The target is a YlbF family regulator from Pseudomonas.

Target sequence: MNIIALKQSAIDLREKLDFYKDKEPAAIALYQQLEHLISAAERGVFKEKMQARDIPGYRTFVESNLEQYSDLSKAYNNFFIELNDGRKSQAFEMLQEMLRKSRL

Starting nanobody, numbered sequentially along its chain: QVQLVESGGGLVQPGGSLRLSCAASGFTLSDYNMTWVRQAPGKGPEWIAVILPLGLSTRTDSTKGRFTISRDNAKNTLYLQMTSLKPEDTALYYCAKEDDETRKLEYRGPGTQVTVSS

Here is the predicted structure of the unmutated complex.
């Protein structure tokens, strides 16, 4: 697990959630679900990855109007990936390879 | 307990379309990294499409947009919409769930045969 990347992704996500919480009720709900994890990541206290099913907010995020905000989507994606240690995922590796090939 | 059942394959002419389905049971499909992989005779397995739990922002395919992966969370079903089919797309198509601990693909179903021939 990359603790530095996880901490930075948590800082970025908190910034976006703080911005959107006054504009979108779903952002308040998402912030409430994630705040404890964001705080833990900022303090560097994670010892092991979280499984995707244990990371809250993905359903709130994808079933609301929050997907329209690309900066918030990117911040949540980055946090989710680092918290899940997703850079070691075979599926994530293939996603990145497919994206690289589509640019050629 | 964990089951994946692929369906929707068949014989189709070049240029045709098919929609493959992968019915999942024993787990919540949207909680896992999901993939479509195909196996053609005489070739190694080929990764076709991937979708991460976040859906639209974390999905892609290896076919330059001819195939689109999607899911229906209410039906717990994964899809592969295939268009502009070519003879080289002939293969046995599998969906696979990535295990959270090992990070390896788990193939649980029989696959569905797609045959593209005039």
């Amino acid at each position: 697990m990359n603790i530095i990347a996880l901490k930075q992704s948590a800082i970025d996500l908190r910034e976006k959630l703080d911005f959107y919480k006054d504009k979108e009720p779903a952002a308040i709900a998402l912030y409430q679900q994630l705040e404890h994890l964001i705080s833990a990541a900022e303090r560097g206290v994670f010892k092991e990855k979280m499984q995707a099913r244990d990371i809250p907010g993905y359903r709130t995020f994808v079933e609301s109007n929050l997907e329209q905000y690309s900066d918030l989507s990117k911040a949540y994606n980055n946090f989710f990936i680092e918290l899940n240690d997703g850079r070691k995922s075979q599926a994530f590796e293939m996603l990145q390879e497919m994206l690289r090939k589509s640019r050629l | 307990q964990v089951q994946l059942v692929e369906s929707g394959g068949g014989l189709v002419q070049p240029g045709g379309s098919l929609r493959l389905s992968c019915a999942a049971s024993g787990f919540t499909l949207s909680d896992y990294n999901m993939t479509w992989v195909r196996q053609a005779p005489g070739k190694g397995p080929e990764w076709i499409a991937v979708i991460l739990p976040l859906g639209l922002s974390t999905r892609t395919d290896s076919t330059k947009g001819r195939f689109t992966i999607s899911r229906d969370n209410a039906k717990n079903t994964l899809y592969l919409q295939m268009t502009s089919l070519k003879p080289e797309d002939t293969a046995l198509y599998y969906c696979a769930k990535e295990d959270d601990e090992t990070r390896k693909l788990e193939y649980r179903g029989p696959g569905t045969q797609v045959t593209v021939s005039s």

All structures and changes in binding here are computed predictions, not measurements.

Q: The binder's Thr58, in CDR2, only grazes target Asn77 and Leu95. True or false: T58A would cost the binder some of its predicted binding.

A: True, and the starting design remains the baseline. Ala58 settles against target Leu95, Met98 and Leu99, but binder Thr60 and Ser62 lose Met98, which may outweigh the gain.

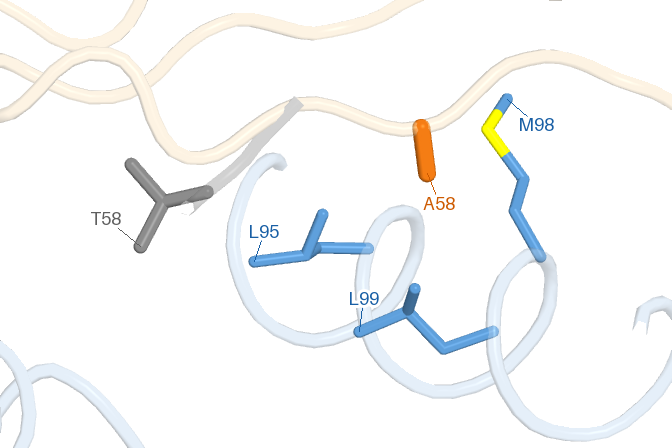
T58A with target Leu95, Met98 and Leu99, the old binder overlaid on the new pose (old side chain gray, new orange, target residues blue). Each close-up shows one of several predicted models, with close polar atoms joined by dashes; some don't hold up in repeat predictions, and the text doesn't count them.

Q: Binder Tyr32, in CDR1, brushes target Arg53, and Pro53 in CDR2 rests on target Phe80. What do Y32S and P53Y together do to affinity?

A: They raise predicted affinity greatly, and both enter the baseline. Ser32 makes no lasting contact, Tyr53 reaches target Ala52 as well as Phe80, and binder Leu52 gains target Ala91. Fuller nonpolar contact is a plausible reason, though neither mutation can be credited alone.

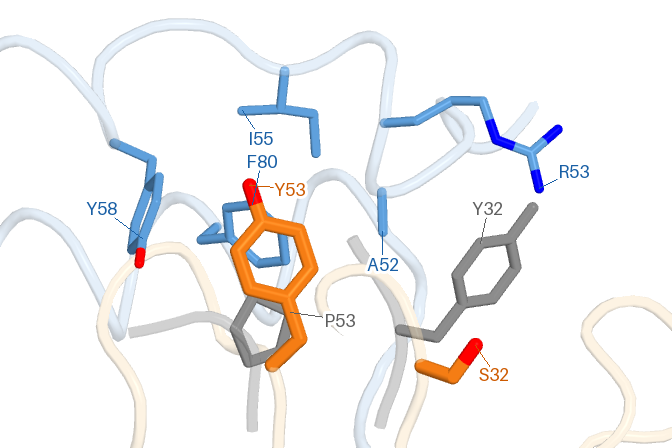
P53Y and Y32S with target Ala52, Arg53, Ile55, Tyr58 and Phe80.

Q: Leu52 in the binder's CDR2 lies against target Ala91, Phe92 and Leu95. What do you predict L52P does to target engagement?

A: Probably much weaker engagement, so Leu52 stays. Proline keeps none of those contacts, and binder Asp100 loses its salt bridge to target Arg53. The short ring likely cannot reach the hydrophobic patch and may distort the loop.

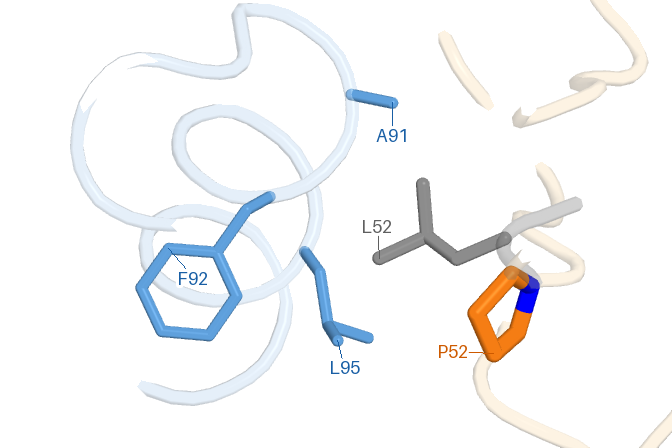
L52P with target Ala91, Phe92 and Leu95.

Q: Binder Tyr53 touches target Ala52 and Phe80. In CDR3, Arg103 hydrogen-bonds to target Asn84 and Asp85 near the like-charged Lys49, while binder Lys104 skims target Gln90 and binder Leu105 meets Gln90 and Met94. Could you say whether combining Y53P, R103Q, K104R and L105F is favourable?

A: No, it is predicted to be unfavourable, and the baseline holds. Gln103 removes the like-charge pairing, Arg104 forms a salt bridge with target Glu93, and Phe105 adds target Ala91. However, Pro53 loses target Ala52, binder Leu52 loses Ala91 and Phe92, and binder Asn33 loses its hydrogen bond to target Ser89. These losses may dominate, but no mutation is isolated.

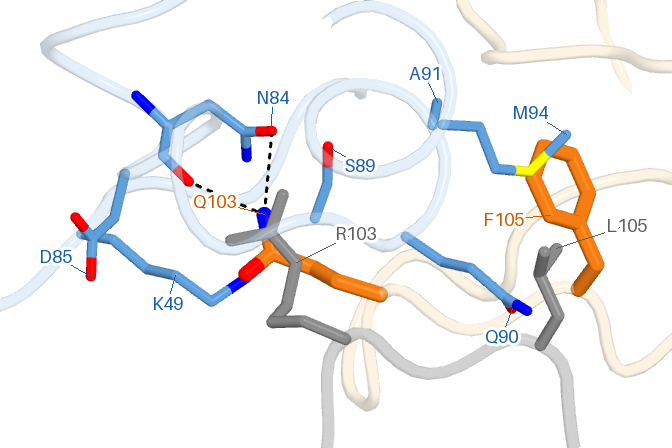
R103Q and L105F with target Lys49, Asn84, Asp85, Ser89, Gln90, Ala91 and Met94.

Q: Binder Ser57, in CDR2, has no consistent contact with the target. What does S57T do to the strength of the complex?

A: It weakens the modelled complex and is set aside. Thr57 just reaches target Leu95, and binder Val50 and Leu54 gain target Met98 and Phe80 respectively, while binder Thr60 loses Leu99. These mixed shifts do not clearly explain the result.

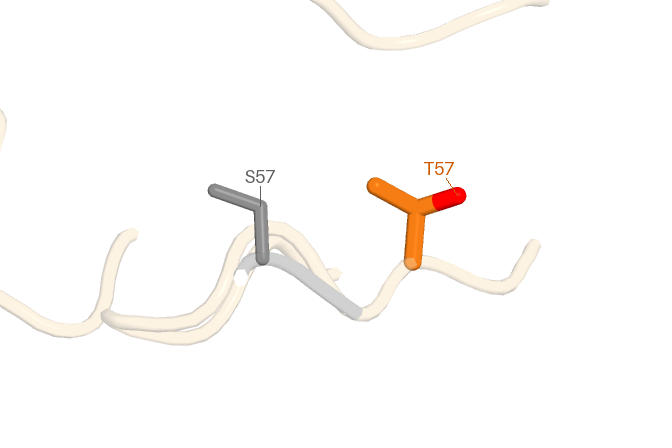
S57T, with the old binder overlaid on the new pose.

Q: In the baseline, binder Ser57 lacks a steady partner and Thr58 leans on target Leu95. Does pairing S57T with T58A affect binding?

A: It doesn't appear to in the prediction, and the baseline is unchanged. Ala58 takes over target Leu95, Met98 and Leu99 from binder Thr60. Binder Leu54 gains target Asn77 and Phe80, and binder Glu101 hydrogen-bonds to target Gln51, perhaps balancing the exchange. Two individually harmful mutations need not be harmful together.

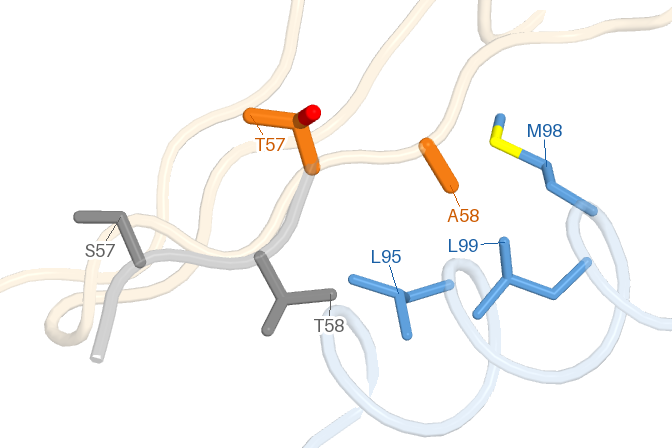
T58A and S57T with target Leu95, Met98 and Leu99, the old binder overlaid on the new pose.

Q: Glu98 in the binder's CDR3 hydrogen-bonds to target Ser89 and the backbone of Gln90 and Ala91. True or false: E98N would cost some binding.

A: True, the predicted loss is large, and Glu98 stays. The variant cannot be placed reliably on the target. Glutamate's negative charge suits the exposed backbone NH groups at the start of a helix, and the shorter, neutral asparagine probably cannot provide that anchor.

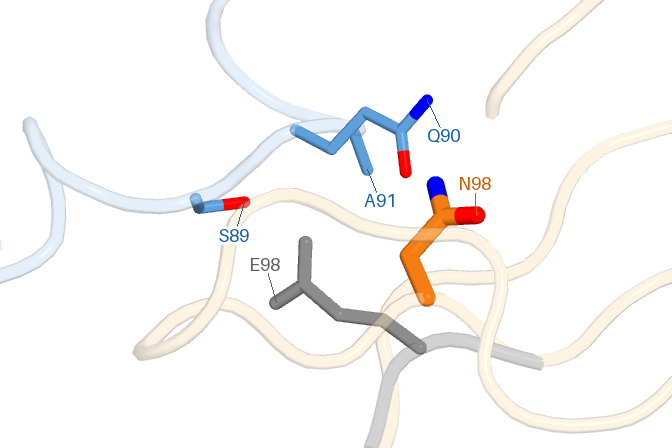
E98N with target Ser89, Gln90 and Ala91, the variant overlaid on the earlier design's pose.

Q: Binder Leu52 nestles among target Ala91, Phe92 and Leu95. What does L52I do to affinity?

A: It lowers predicted affinity, so leucine is kept. Ile52 holds target Ala91 and Leu95 but misses Phe92. Isoleucine has the same size and branches closer to the backbone, which suggests that shape matters here as well as hydrophobicity.

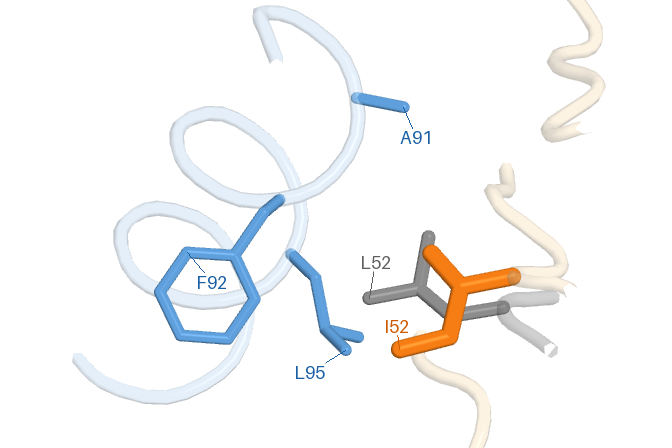
L52I with target Ala91, Phe92 and Leu95.

Q: L52W puts a large aromatic ring in place of that same leucine, beside target Ala91, Phe92 and Leu95. Can you predict the consequence for engagement?

A: Probably far weaker engagement, and the baseline stands. Trp52 touches target Ser89, Phe92 and Leu95 but not Ala91, and binder Thr60 comes away from target Leu95, Met98 and Leu99. The ring may be too bulky for the binder to seat closely.

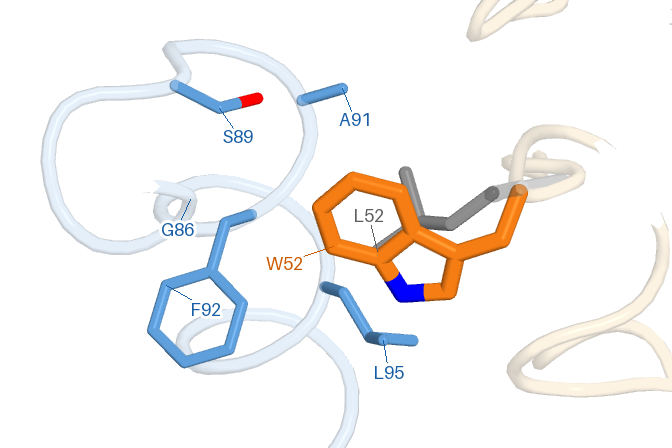
L52W with target Gly86, Ser89, Ala91, Phe92 and Leu95.

Q: Binder Leu54 touches target Ile81, and binder Leu56 contacts Phe61, Ser73, Tyr76 and Asn77. Binder Thr58 meets target Leu95, and binder Glu98 bonds to Ser89, Gln90 and Ala91. Would L54Y, L56F, T58V and E98N together be favourable?

A: No, they are predicted to be strongly unfavourable, and none is kept. No dependable binding arrangement emerges. E98N does this by itself and could account for the result, so little can be learned about the CDR2 mutations.

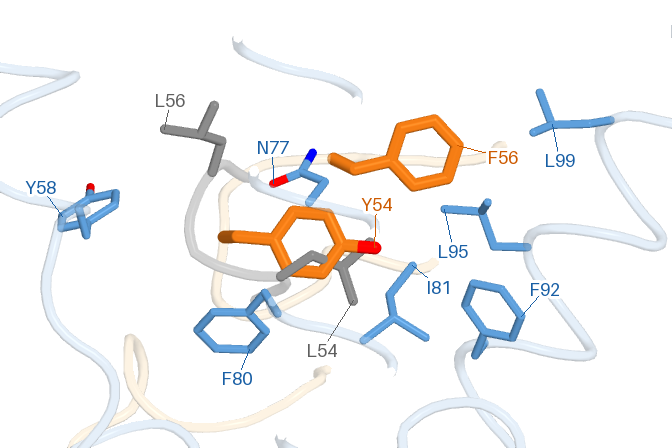
L56F and L54Y with target Tyr58, Asn77, Phe80, Ile81, Phe92, Leu95 and Leu99, the variant overlaid on the earlier design's pose.

Q: Binder Leu56 sits among target Phe61, Ser73, Tyr76 and Asn77, binder Ser57 has no regular partner, and binder Thr58 touches Leu95. Binder Arg103 bonds to target Asn84 and Asp85, close to Lys49. What do L56Q, S57T, T58A and R103Q do to the strength of the complex?

A: They are predicted to strengthen it, and all four join the baseline. Gln56 and Thr57 make only glancing contacts, while Ala58 replaces binder Thr60 against target Leu95, Met98 and Leu99. Binder Leu54 gains target Asn77 and Phe80, and framework Arg71 hydrogen-bonds to target Tyr58.

Gln103 keeps arginine's hydrogen bonds and lies against target Lys49 without a competing positive charge, which may help. Since S57T with T58A is neutral, the gain seems to need L56Q, R103Q or both, but neither is tested alone, and R103Q also appears in an earlier, unfavourable combination.

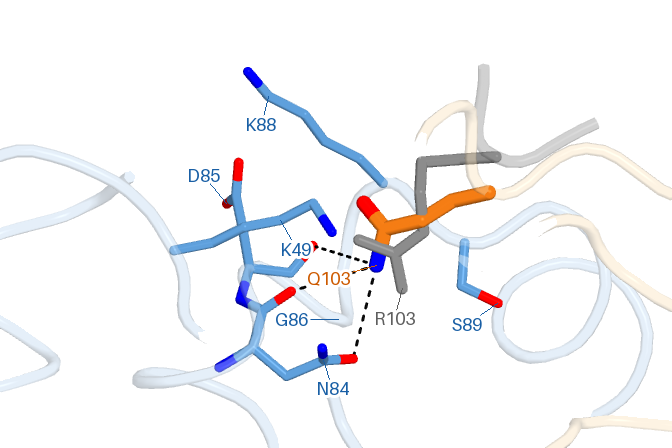
R103Q with target Lys49, Asn84, Asp85, Gly86, Lys88 and Ser89.

Q: Binder Leu105 contacts target Gln90 and Met94, and its backbone hydrogen-bonds to Gln90. Does L105F affect how the binder binds?

A: Apparently not: predicted binding is about the same, and leucine remains. Phe105 preserves these interactions and adds target Ala91. Leucine may already supply what this site needs.

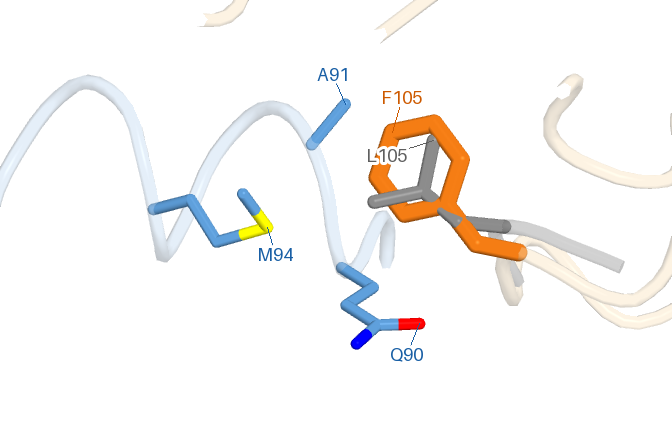
L105F with target Gln90, Ala91 and Met94.

Q: In CDR2, Leu54 meets target Tyr58, Asn77 and Phe80, and binder Gly55 grazes Tyr58. In CDR3, Glu98 bonds to target Ser89, Gln90 and Ala91, and binder Leu105 touches Gln90 and Met94. True or false: L54N, G55I, E98G and L105R together would cost binding.

A: True, predicted binding falls sharply, and the variant is dropped. Its position on the target is uncertain. Losing the Glu98 carboxylate is a likely cause, given E98N, although making two leucine positions polar and replacing a flexible glycine could contribute.

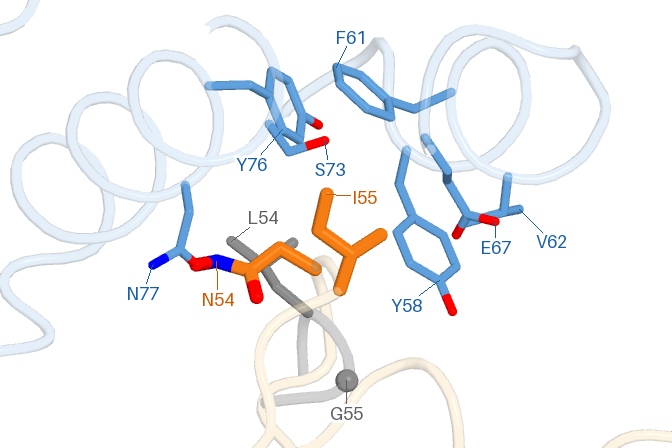
L54N and G55I with target Tyr58, Phe61, Val62, Glu67, Ser73, Tyr76 and Asn77.

Q: Arg59 in the binder's CDR2 makes only faint contact with target Met98. Can you tell what R59Y does to affinity?

A: It leaves predicted affinity essentially unchanged and is not adopted. Tyr59 is just as marginal against Met98, suggesting that this side chain contributes little. A new hydrogen bond from binder Lys64 to target Ser102 brings no evident benefit.

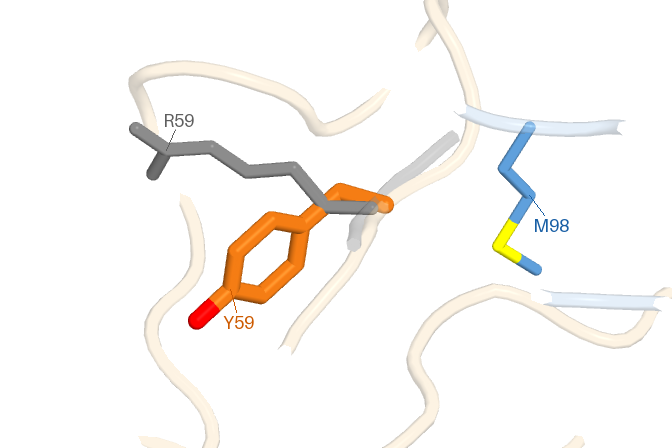
R59Y with target Met98.

Q: Binder Tyr53 rests against target Ala52 and Phe80. What consequence do you predict for engagement with Y53V?

A: Probably stronger engagement, and Val53 enters the baseline. It keeps both contacts, while neighbouring Leu54 gains target Tyr76. A compact nonpolar side chain may cover the same patch while letting the loop fit more closely.

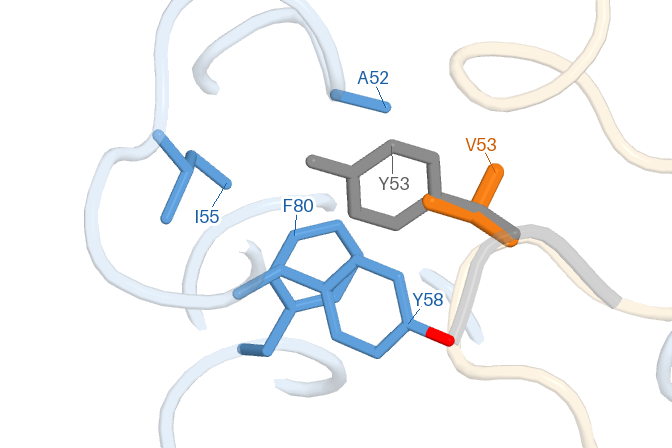
Y53V with target Ala52, Ile55, Tyr58 and Phe80.

Q: Binder Leu29, in CDR1, makes no persistent contact with the target. Could you say whether L29V is a favourable change?

A: It is predicted to be neutral, so Leu29 stays. Val29 also lacks a target partner. Binder Asp61 loses target Lys101 and binder Arg71 loses its bond to target Tyr58, suggesting that these framework contacts are dispensable.

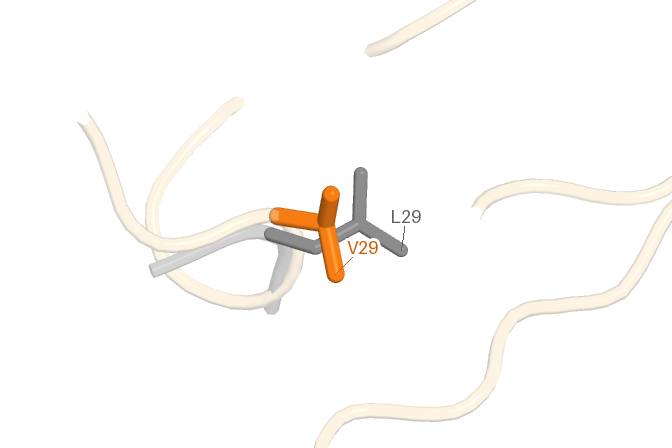
L29V in the binder.

Q: With Val53 in place, binder Leu105 still touches target Gln90 and Met94. What does L105F do to the strength of this complex?

A: Nothing notable in the prediction, and the baseline is retained. Phe105 again adds target Ala91, while binder Gln103 loses its bond to the backbone of target Asp85. The larger ring seems to offer no net advantage in either setting.

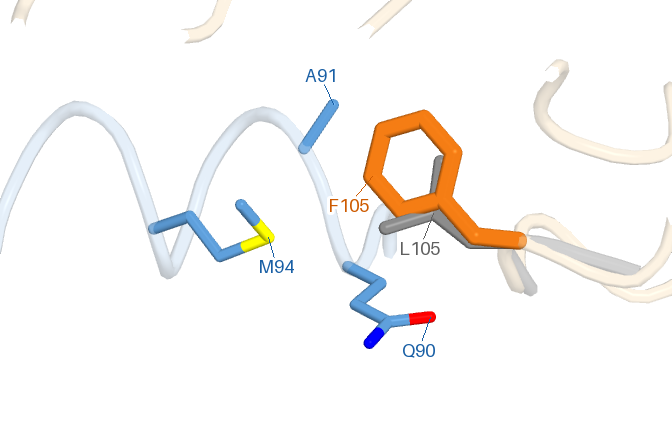
L105F with target Gln90, Ala91 and Met94.

Q: Binder Val53 contacts target Ala52 and Phe80. Does V53I, which adds one carbon, affect binding?

A: It seems to: predicted binding weakens, so valine stays. Ile53 keeps target Phe80 but loses Ala52. Proline also misses Ala52, whereas tyrosine and valine reach it, so touching both target residues may matter more than size.

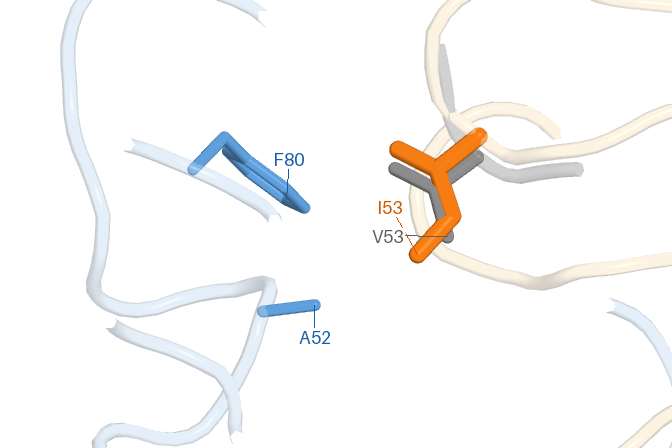
V53I with target Ala52 and Phe80.

The best design overall carries Y32S, P53V, L56Q, S57T, T58A and R103Q. It has a confidently modelled interface and is predicted to bind far better than the starting nanobody.

Final sequence: QVQLVESGGGLVQPGGSLRLSCAASGFTLSDSNMTWVRQAPGKGPEWIAVILVLGQTARTDSTKGRFTISRDNAKNTLYLQMTSLKPEDTALYYCAKEDDETQKLEYRGPGTQVTVSS

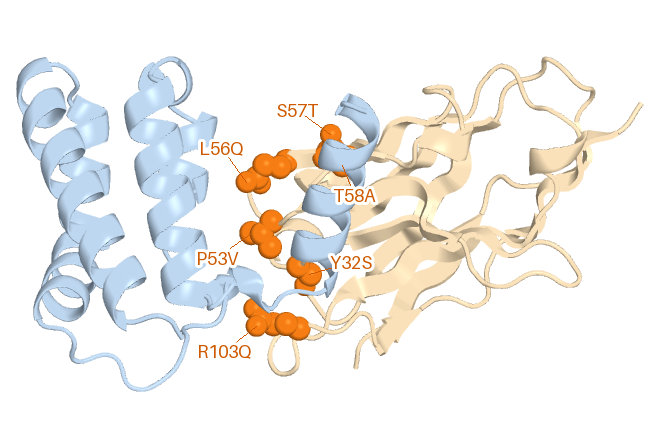
The whole final complex, with the target pale blue, the binder pale orange and side chains that differ from the start as orange spheres.

For this target, the predictions favour a polar anchor in CDR3 alongside closely fitted nonpolar side chains in CDR2. The anchor is binder Glu98, bonded to target Ser89 and the backbone of Gln90 and Ala91. In CDR2, they favour leucine at 52 against target Ala91, Phe92 and Leu95, and valine at binder position 53 against target Ala52 and Phe80. Binder Leu54 extends this contact to target Tyr58, Tyr76 and Phe80, though it is never varied alone.

A neutral hydrogen-bonding glutamine at binder position 103, near target Lys49, and a small alanine at binder position 58, against target Leu95, Met98 and Leu99, are favoured only as part of a combination. Leucine suffices at binder position 105. On the binder, the predictions argue against replacing Glu98, putting proline, isoleucine or tryptophan at 52, using isoleucine at 53, or making S57T or T58A alone.